# Mutating a nanobody against AlpA

A histidine, able to hydrogen-bond and to pack with its ring, sits among the largely hydrophobic helices of this site on AlpA, a putative DNA-binding transcriptional regulator from Nocardiopsaceae.

Target sequence: MNSATVPRVLDSGQEHTVPQPRHMQSLWSVQDAAAFLGLPVKTPYQWRYLETGPPSHRIGRHIRYDPAEVHSWVLQQP

Starting nanobody: QVQLQESGGGLVQPGGSLRLSCAASGDVSSINAVGWYRQSPGKQRELVATIIRTGVTNHVYSVKGRFTISRENAKNAWYLQMNSLKPEDTGVYYCHAVLRGLRQSWGQGTQVTVSS

Predicted structure:
């Protein structure tokens, strides 16, 4: 399971009914993920369109990244 | 192209505090983010906290309220302030940098032992 919360059709991003796992406290915006990777913000959006790059999650209208998943993705890059 | 050196580890009693330091040299302007990882005996290395160059920080739930990652730009150094230490925090702590072009660098690690 690479997501702490499965996205739903309607935004309910403050529901914490699922126990939070050992993962990070908060999720990254697209801007945060881009800054972490040292890339323009357009690149994560392009990756999502191409279905590549680090895992992302749609929560309502927002795209979010789990920092632990992005870190793991970086560690797997050559 | 970037070298990282950890320091500040040691032996401490439960409830105690330590401050880990990670000093960077080389092409430090290429560093986009720093993370602290730890490896406990018999376990895999796991992310503990991260700070990106914008200043946004994240910590795993198991250290929430006890550990704080920070950066001192003038010294090209990152810190992990570790308070209220528990025996389960024992392990080797590694500094990790994500660089431009998805390159990475690791420090050699510093031992933290929490025991009475």
């Amino acid at each position: 399971m690479n997501s702490a919360t499965v996205p739903r059709v309607l935004d309910s991003g403050q529901e914490h009914t699922v126990p939070q796992p050992r993962h990070m406290q908060s999720l990254w915006s697209v801007q945060d993920a881009a800054a972490f990777l040292g890339l323009p913000v357009k690149t994560p959006y392009q990756w999502r369109y191409l279905e590549t790059g680090p895992p992302s999650h749609r929560i309502g209208r927002h795209i979010r990244y789990d920092p632990a998943e992005v870190h793991s993705w970086v560690l797997q890059q050559p | 192209q970037v070298q990282l050196q950890e320091s500040g580890g040691g032996l401490v009693q439960p409830g105690g505090s330590l401050r880990l330091s990670c000093a960077a040299s080389g092409d430090v302007s290429s560093i986009n983010a720093v993370g602290w990882y730890r490896q406990s005996p018999g376990k895999q290395r796991e992310l503990v906290a991260t700070i990106i160059r914008t200043g946004v920080t994240n910590h795993v739930y198991s250290v929430k309220g006890r550990f704080t990652i920070s950066r001192e730009n003038a010294k090209n150094a990152w810190y992990l302030q570790m308070n209220s230490l528990k025996p389960e925090d024992t392990g080797v702590y590694y500094c990790h940098a994500v660089l431009r072009g998805l390159r990475q660098s690791w420090g050699q690690g510093t031992q933290v032992t929490v025991s009475s």

Numbering is sequential along each chain. All structures and mutation effects here are inferred from a model's predictions, and none is measured.

The nanobody's Y37 and T50 hydrogen-bond to that histidine, the target's H71. Its CDR loops pack around the target's F36 and L37, while its framework covers the target's M24 and L75. Each round mutates the current lead, the best design so far.

## T to R at position 50

What does arginine do at this CDR2 position? It is predicted to impair binding. The threonine hydrogen-bonds to and packs against the target's H71, whereas the mutant has no reliable pose. A long, charged side chain probably cannot fit there.

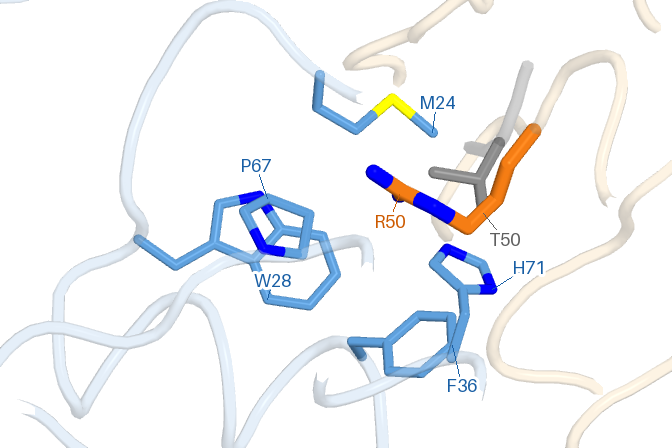
T to R at position 50 near the target's W28, F36 and H71, with the old side chain gray, the new one orange and target residues blue. Only one of the repeated predictions is pictured each time, with dashes for its possible hydrogen bonds; a bond that most other predictions lack is treated as absent in the text.

## N to D at position 32

How does an acid fare in CDR1? It is expected to reduce affinity. The asparagine touches the target's G38 and hydrogen-bonds to the backbone of L37. Aspartate cannot donate such a bond, which may be why the model no longer places the binder confidently.

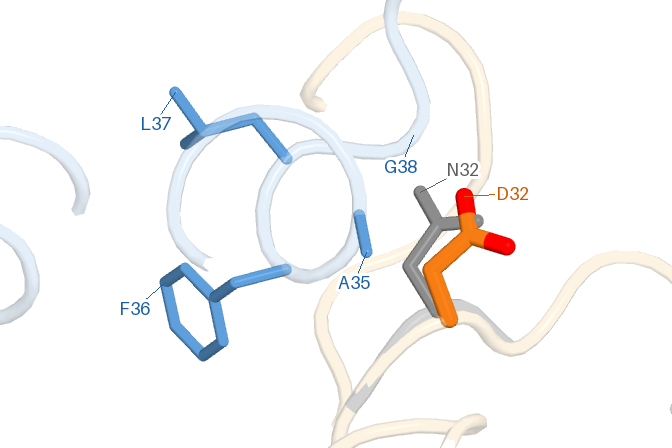
N to D at position 32, by the target's L37 and G38.

## V to K at position 98

What follows from lysine in CDR3? The design is less likely to bind, by the model. Valine packs on the target's F36, and lysine leaves the pose uncertain, perhaps because it is too long and polar for that spot.

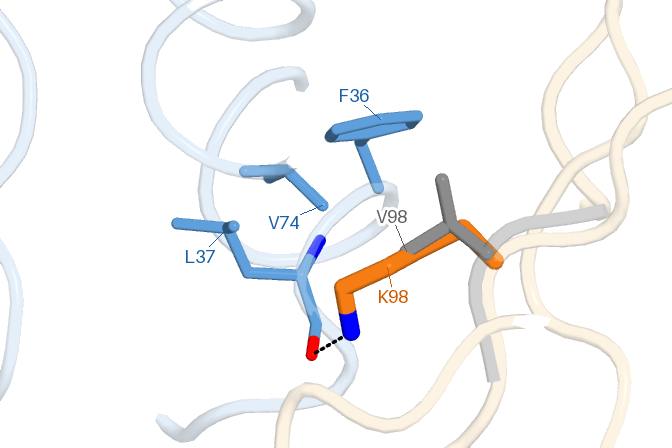
V to K at position 98, by the target's F36, L37 and V74.

## T to R at position 54

And arginine farther along CDR2? This is predicted to impair binding. The threonine only grazes the target's A35, so lost contacts hardly explain why the mutant lacks a dependable pose.

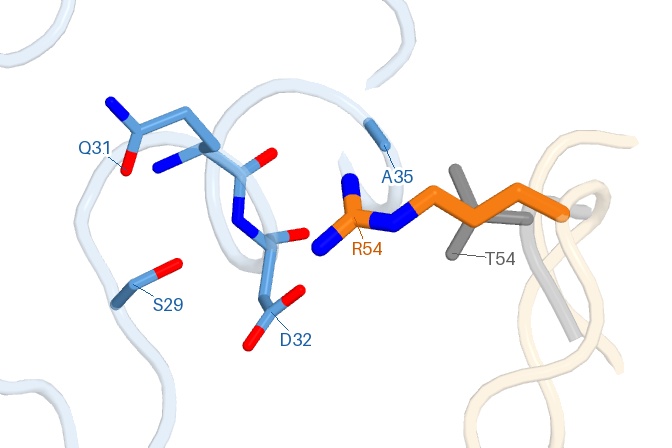
T to R at position 54, overlaid on the earlier pose near the target's D32 and A35.

## H to L at position 59

What does leucine change at the end of CDR2? Predicted binding stays about level, and the lead is unchanged. The histidine's hydrogen bond with the target's Q25 runs backbone to backbone, so side-chain identity may matter little, although leucine retains only a faint contact.

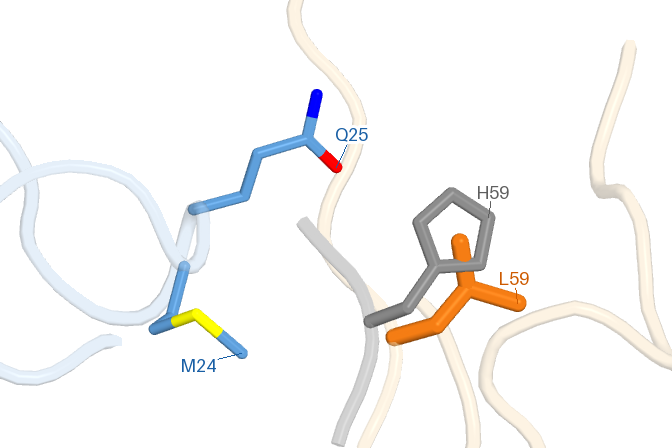
H to L at position 59, by the target's M24 and Q25.

## I to Y at position 52

How does an aromatic ring do in CDR2? It is expected to reduce affinity. Isoleucine nestles against the target's W28, D32 and F36. Tyrosine yields no trustworthy pose and is plausibly too bulky.

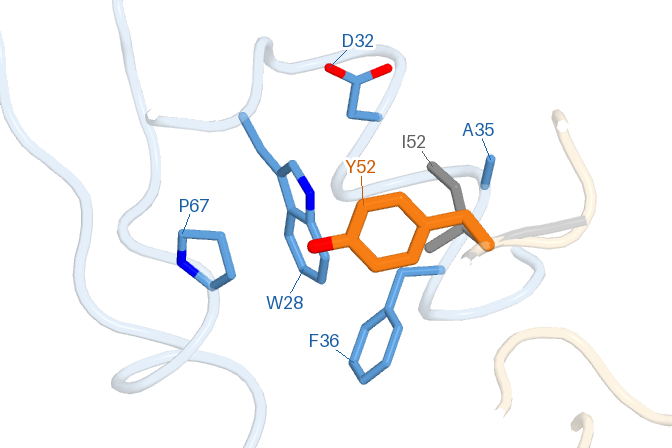
I to Y at position 52, overlaid on the earlier pose near the target's W28, D32 and F36.

## R to S at position 53

What about serine at the next position? It is predicted to improve binding and joins the current lead. Both residues merely brush the target's A35, so the contacts leave the gain unexplained.

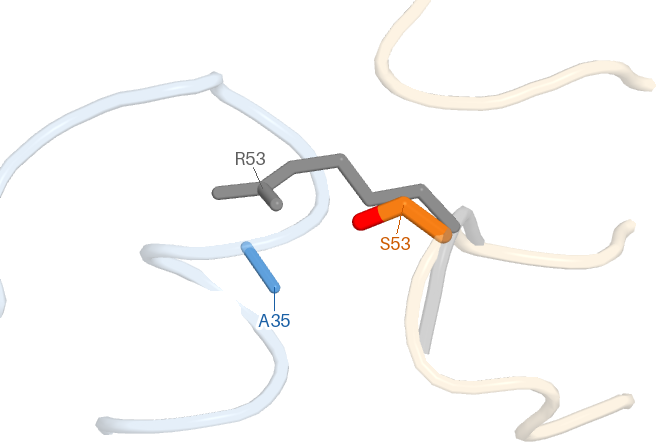
R to S at position 53, by the target's A35.

## V to I at position 98

What does one extra carbon do in CDR3? By the model, binding becomes less likely. Valine's packing on the target's F36 gives way to an uncertain pose. Since isoleucine keeps the hydrophobic character, this result and lysine's together suggest a size limit.

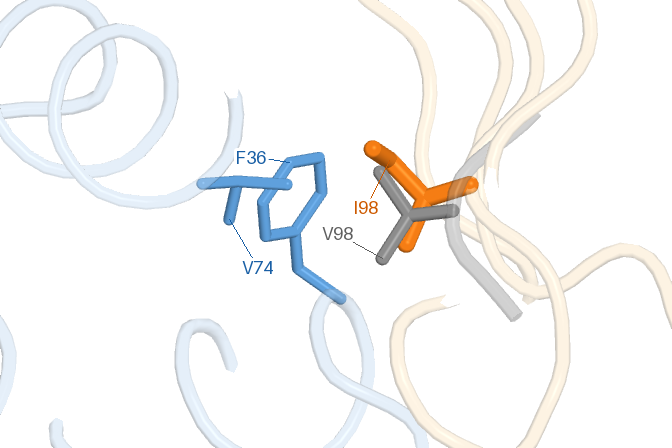
V to I at position 98, by the target's F36 and V74.

## N to F at position 32

How does phenylalanine fare in CDR1? It is expected to reduce affinity sharply. In this lead the asparagine rests on the target's G38, and the mutant has no convincing pose. A large ring may crowd that loop.

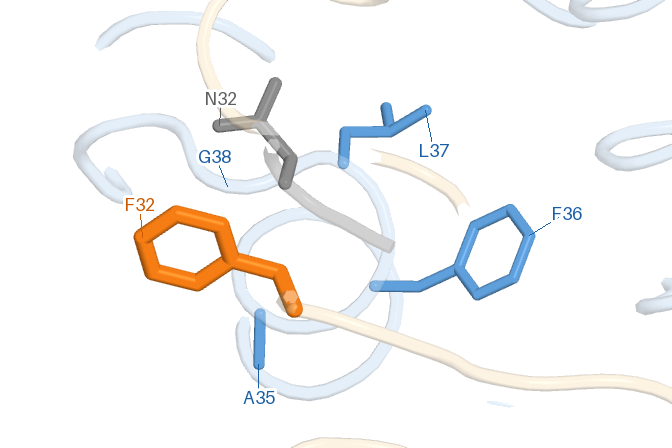
N to F at position 32, by the target's L37 and G38.

## T to S at position 50

What happens when this CDR2 residue loses a methyl group? Binding is predicted to improve greatly, making this the current lead. Serine keeps both the hydrogen bond and the packing with the target's H71. The binder's I52 gains contact with the target's A35, while its N58 loses hydrogen bonds to the target's S26 backbone and W28. The smaller side chain may let CDR2 settle more comfortably.

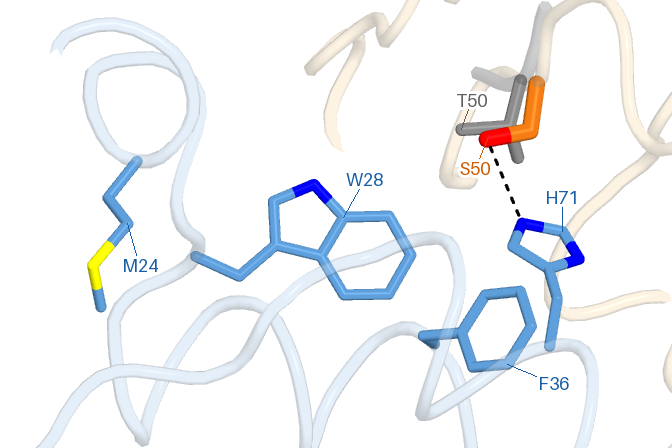
T to S at position 50, by the target's W28, F36 and H71.

## I to V at position 52, L to D at position 102

How do these CDR2 and CDR3 mutations fare together? The pair is far less likely to bind, by the model, and has no reliable pose. In the lead, I52 packs on the target's W28, D32, A35 and F36, and L102 on its L37 and W73. Valine could leave a gap and aspartate could put charge against a greasy surface, but their effects cannot be separated.

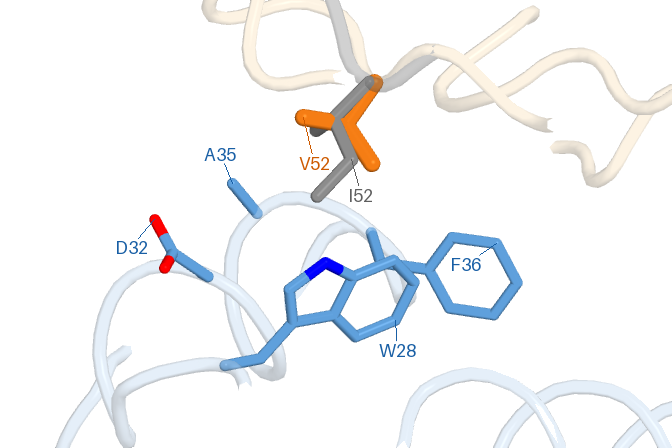
I to V at position 52, overlaid on the earlier pose near the target's W28, D32, A35 and F36.

## L to V at position 102

What does valine do in this part of CDR3? Expected affinity hardly moves, and the lead keeps leucine. Valine preserves the packing on the target's L37 and W73 and adds L39, so a shorter hydrophobic side chain seems sufficient.

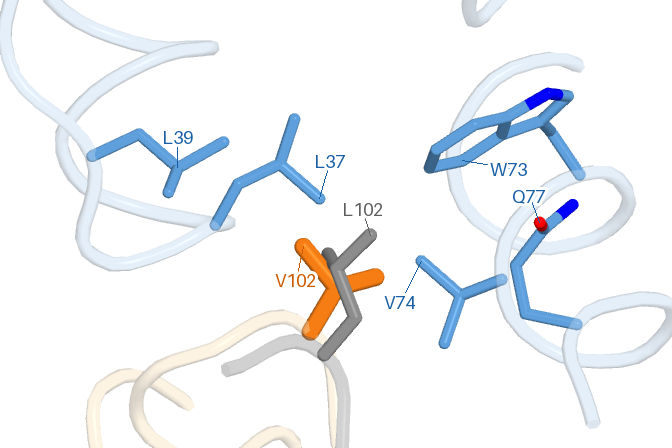
L to V at position 102, by the target's L37, L39 and W73.

## L to G at position 102

And glycine in the same place? It is predicted to impair binding severely. Leucine's packing on the target's L37 and W73 disappears, with no lasting contact in its place. This patch apparently needs a side chain to cover it, and glycine may also loosen the loop.

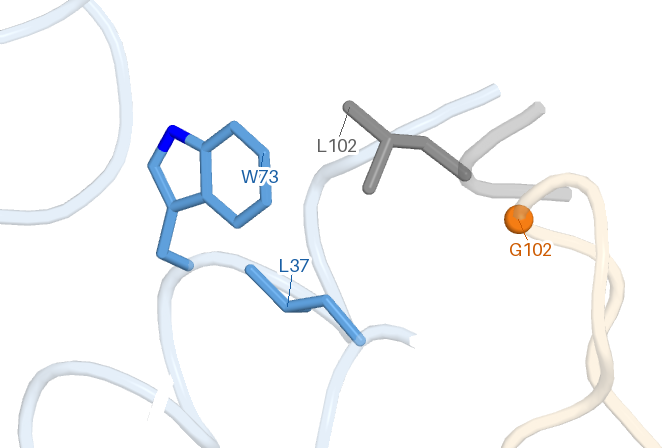
L to G at position 102, by the target's L37 and W73.

## N to Q at position 32

How does a longer amide do in CDR1? A large drop in affinity is expected. Glutamine still touches the target's G38 but loses the hydrogen bond that asparagine makes to the L37 backbone in this lead. The binder's I52 also leaves the target's A35, while its Y61 gains packing on the target's H23. Amide reach seems to matter here.

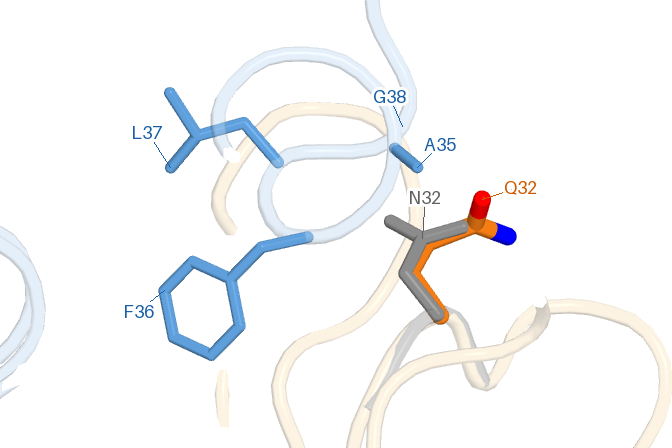
N to Q at position 32, with the old binder overlaid on the new pose near the target's L37 and G38.

## N to A at position 58, L to I at position 102

What comes of this CDR2 and CDR3 pair? It is more likely to bind, by the model, and both mutations enter the current lead. The pose shifts. Alanine keeps asparagine's contact with the target's P67 and adds W28. Isoleucine keeps the target's W73, trading L37 for W47 and Q77. The binder's S50 and V56 also gain packing on the target's W28, and its L47 on M24. Better coverage of the tryptophans may help, though neither mutation can be credited alone.

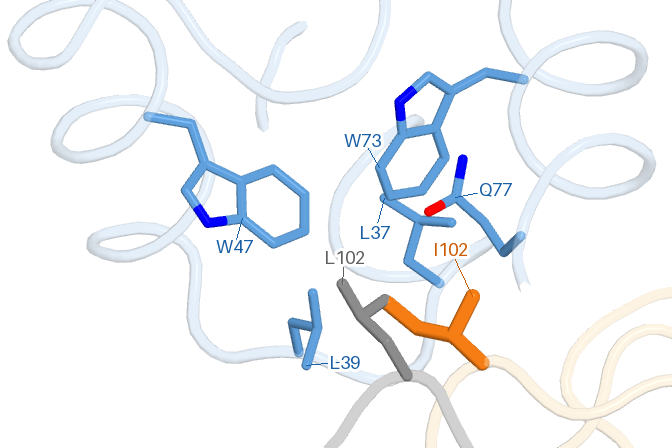
L to I at position 102, by the target's L37, W47, W73 and Q77.

## A to I at position 33

What does a branched side chain do here in CDR1? It is predicted to impair binding greatly. Alanine's methyl lies against the target's F36, and isoleucine leaves no dependable pose, probably for lack of room.

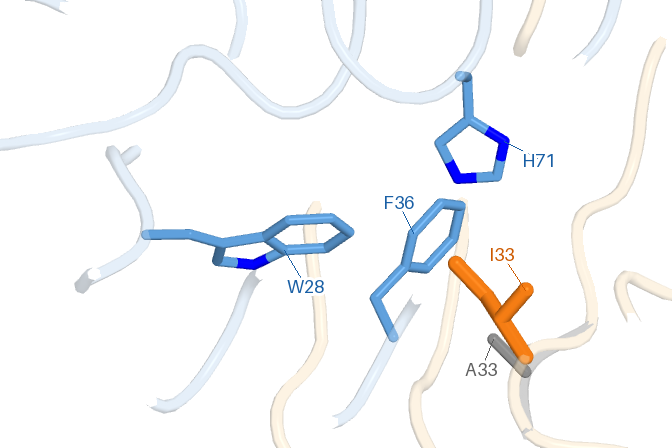
A to I at position 33, overlaid on the earlier pose near the target's F36.

## S to R at position 50

How does arginine fare here in the present CDR2? It is expected to reduce affinity steeply. Serine packs on the target's W28 and H71 and hydrogen-bonds to the latter. Arginine again leaves the pose uncertain, consistent with a cramped space.

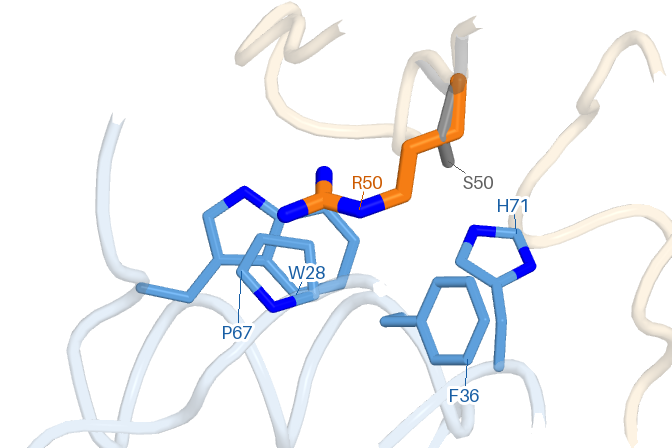
S to R at position 50, overlaid on the earlier pose near the target's W28 and H71.

## G to R at position 35, Q to F at position 104

What do these CDR1 and CDR3 mutations do together? The model finds binding much less likely and offers no firm pose. Glycine only skims the target's H71, while glutamine hydrogen-bonds to the target's V74 backbone and packs on L75. Arginine may crowd the histidine and phenylalanine cannot make that bond, so either or both could be responsible.

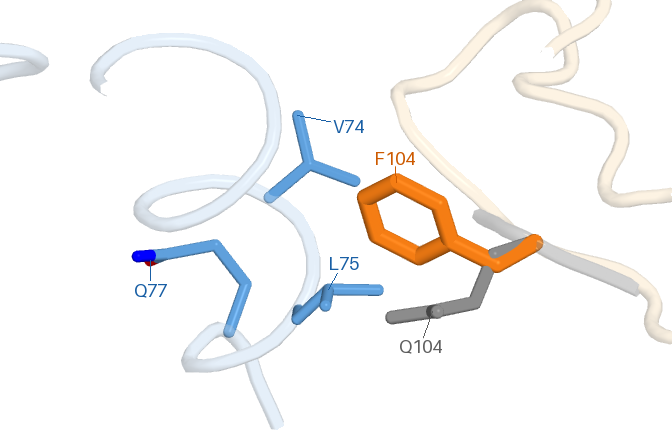
Q to F at position 104, overlaid on the earlier pose near the target's V74 and L75.

## What this target wants from a binder

The best design carries T to S at position 50, R to S at position 53, N to A at position 58 and L to I at position 102. Its modelled interface is confident, and it is predicted to bind far better than the start.

Final nanobody: QVQLQESGGGLVQPGGSLRLSCAASGDVSSINAVGWYRQSPGKQRELVASIISTGVTAHVYSVKGRFTISRENAKNAWYLQMNSLKPEDTGVYYCHAVLRGIRQSWGQGTQVTVSS

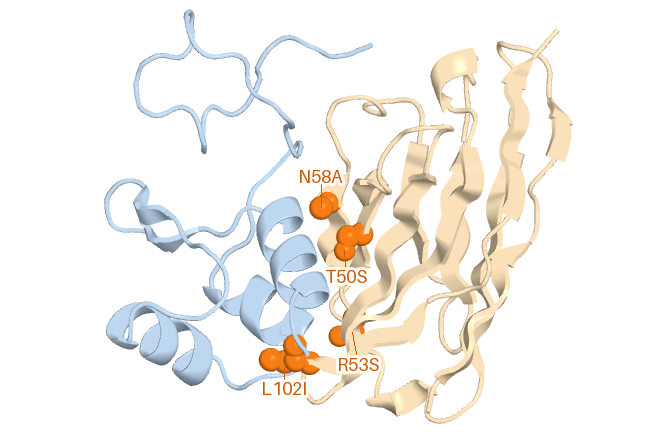
The final complex, with the target pale blue, the binder pale orange and the mutated side chains as orange spheres.

The predictions favor compact side chains around the target's W28, F36 and H71: a small hydroxyl at binder position 50, alanine at 33, isoleucine at 52 and valine at 98. They also favor a branched hydrophobic residue at 102, against the target's W73, and serine over arginine at 53. Alanine at 58 is supported only alongside isoleucine at 102. Asparagine beats every alternative tried at 32, although it is not among the final pose's contacts.

Other binder contacts persist from start to finish, mostly untested: Y37 with the target's H71, H59 and Y61 with the backbone of its Q25 and H23, and H96, Q104 and W106 with its L75.

The predictions argue against extra bulk at binder positions 32, 33, 50, 52 and 98, acid at 32, arginine at 54 and glycine at 102.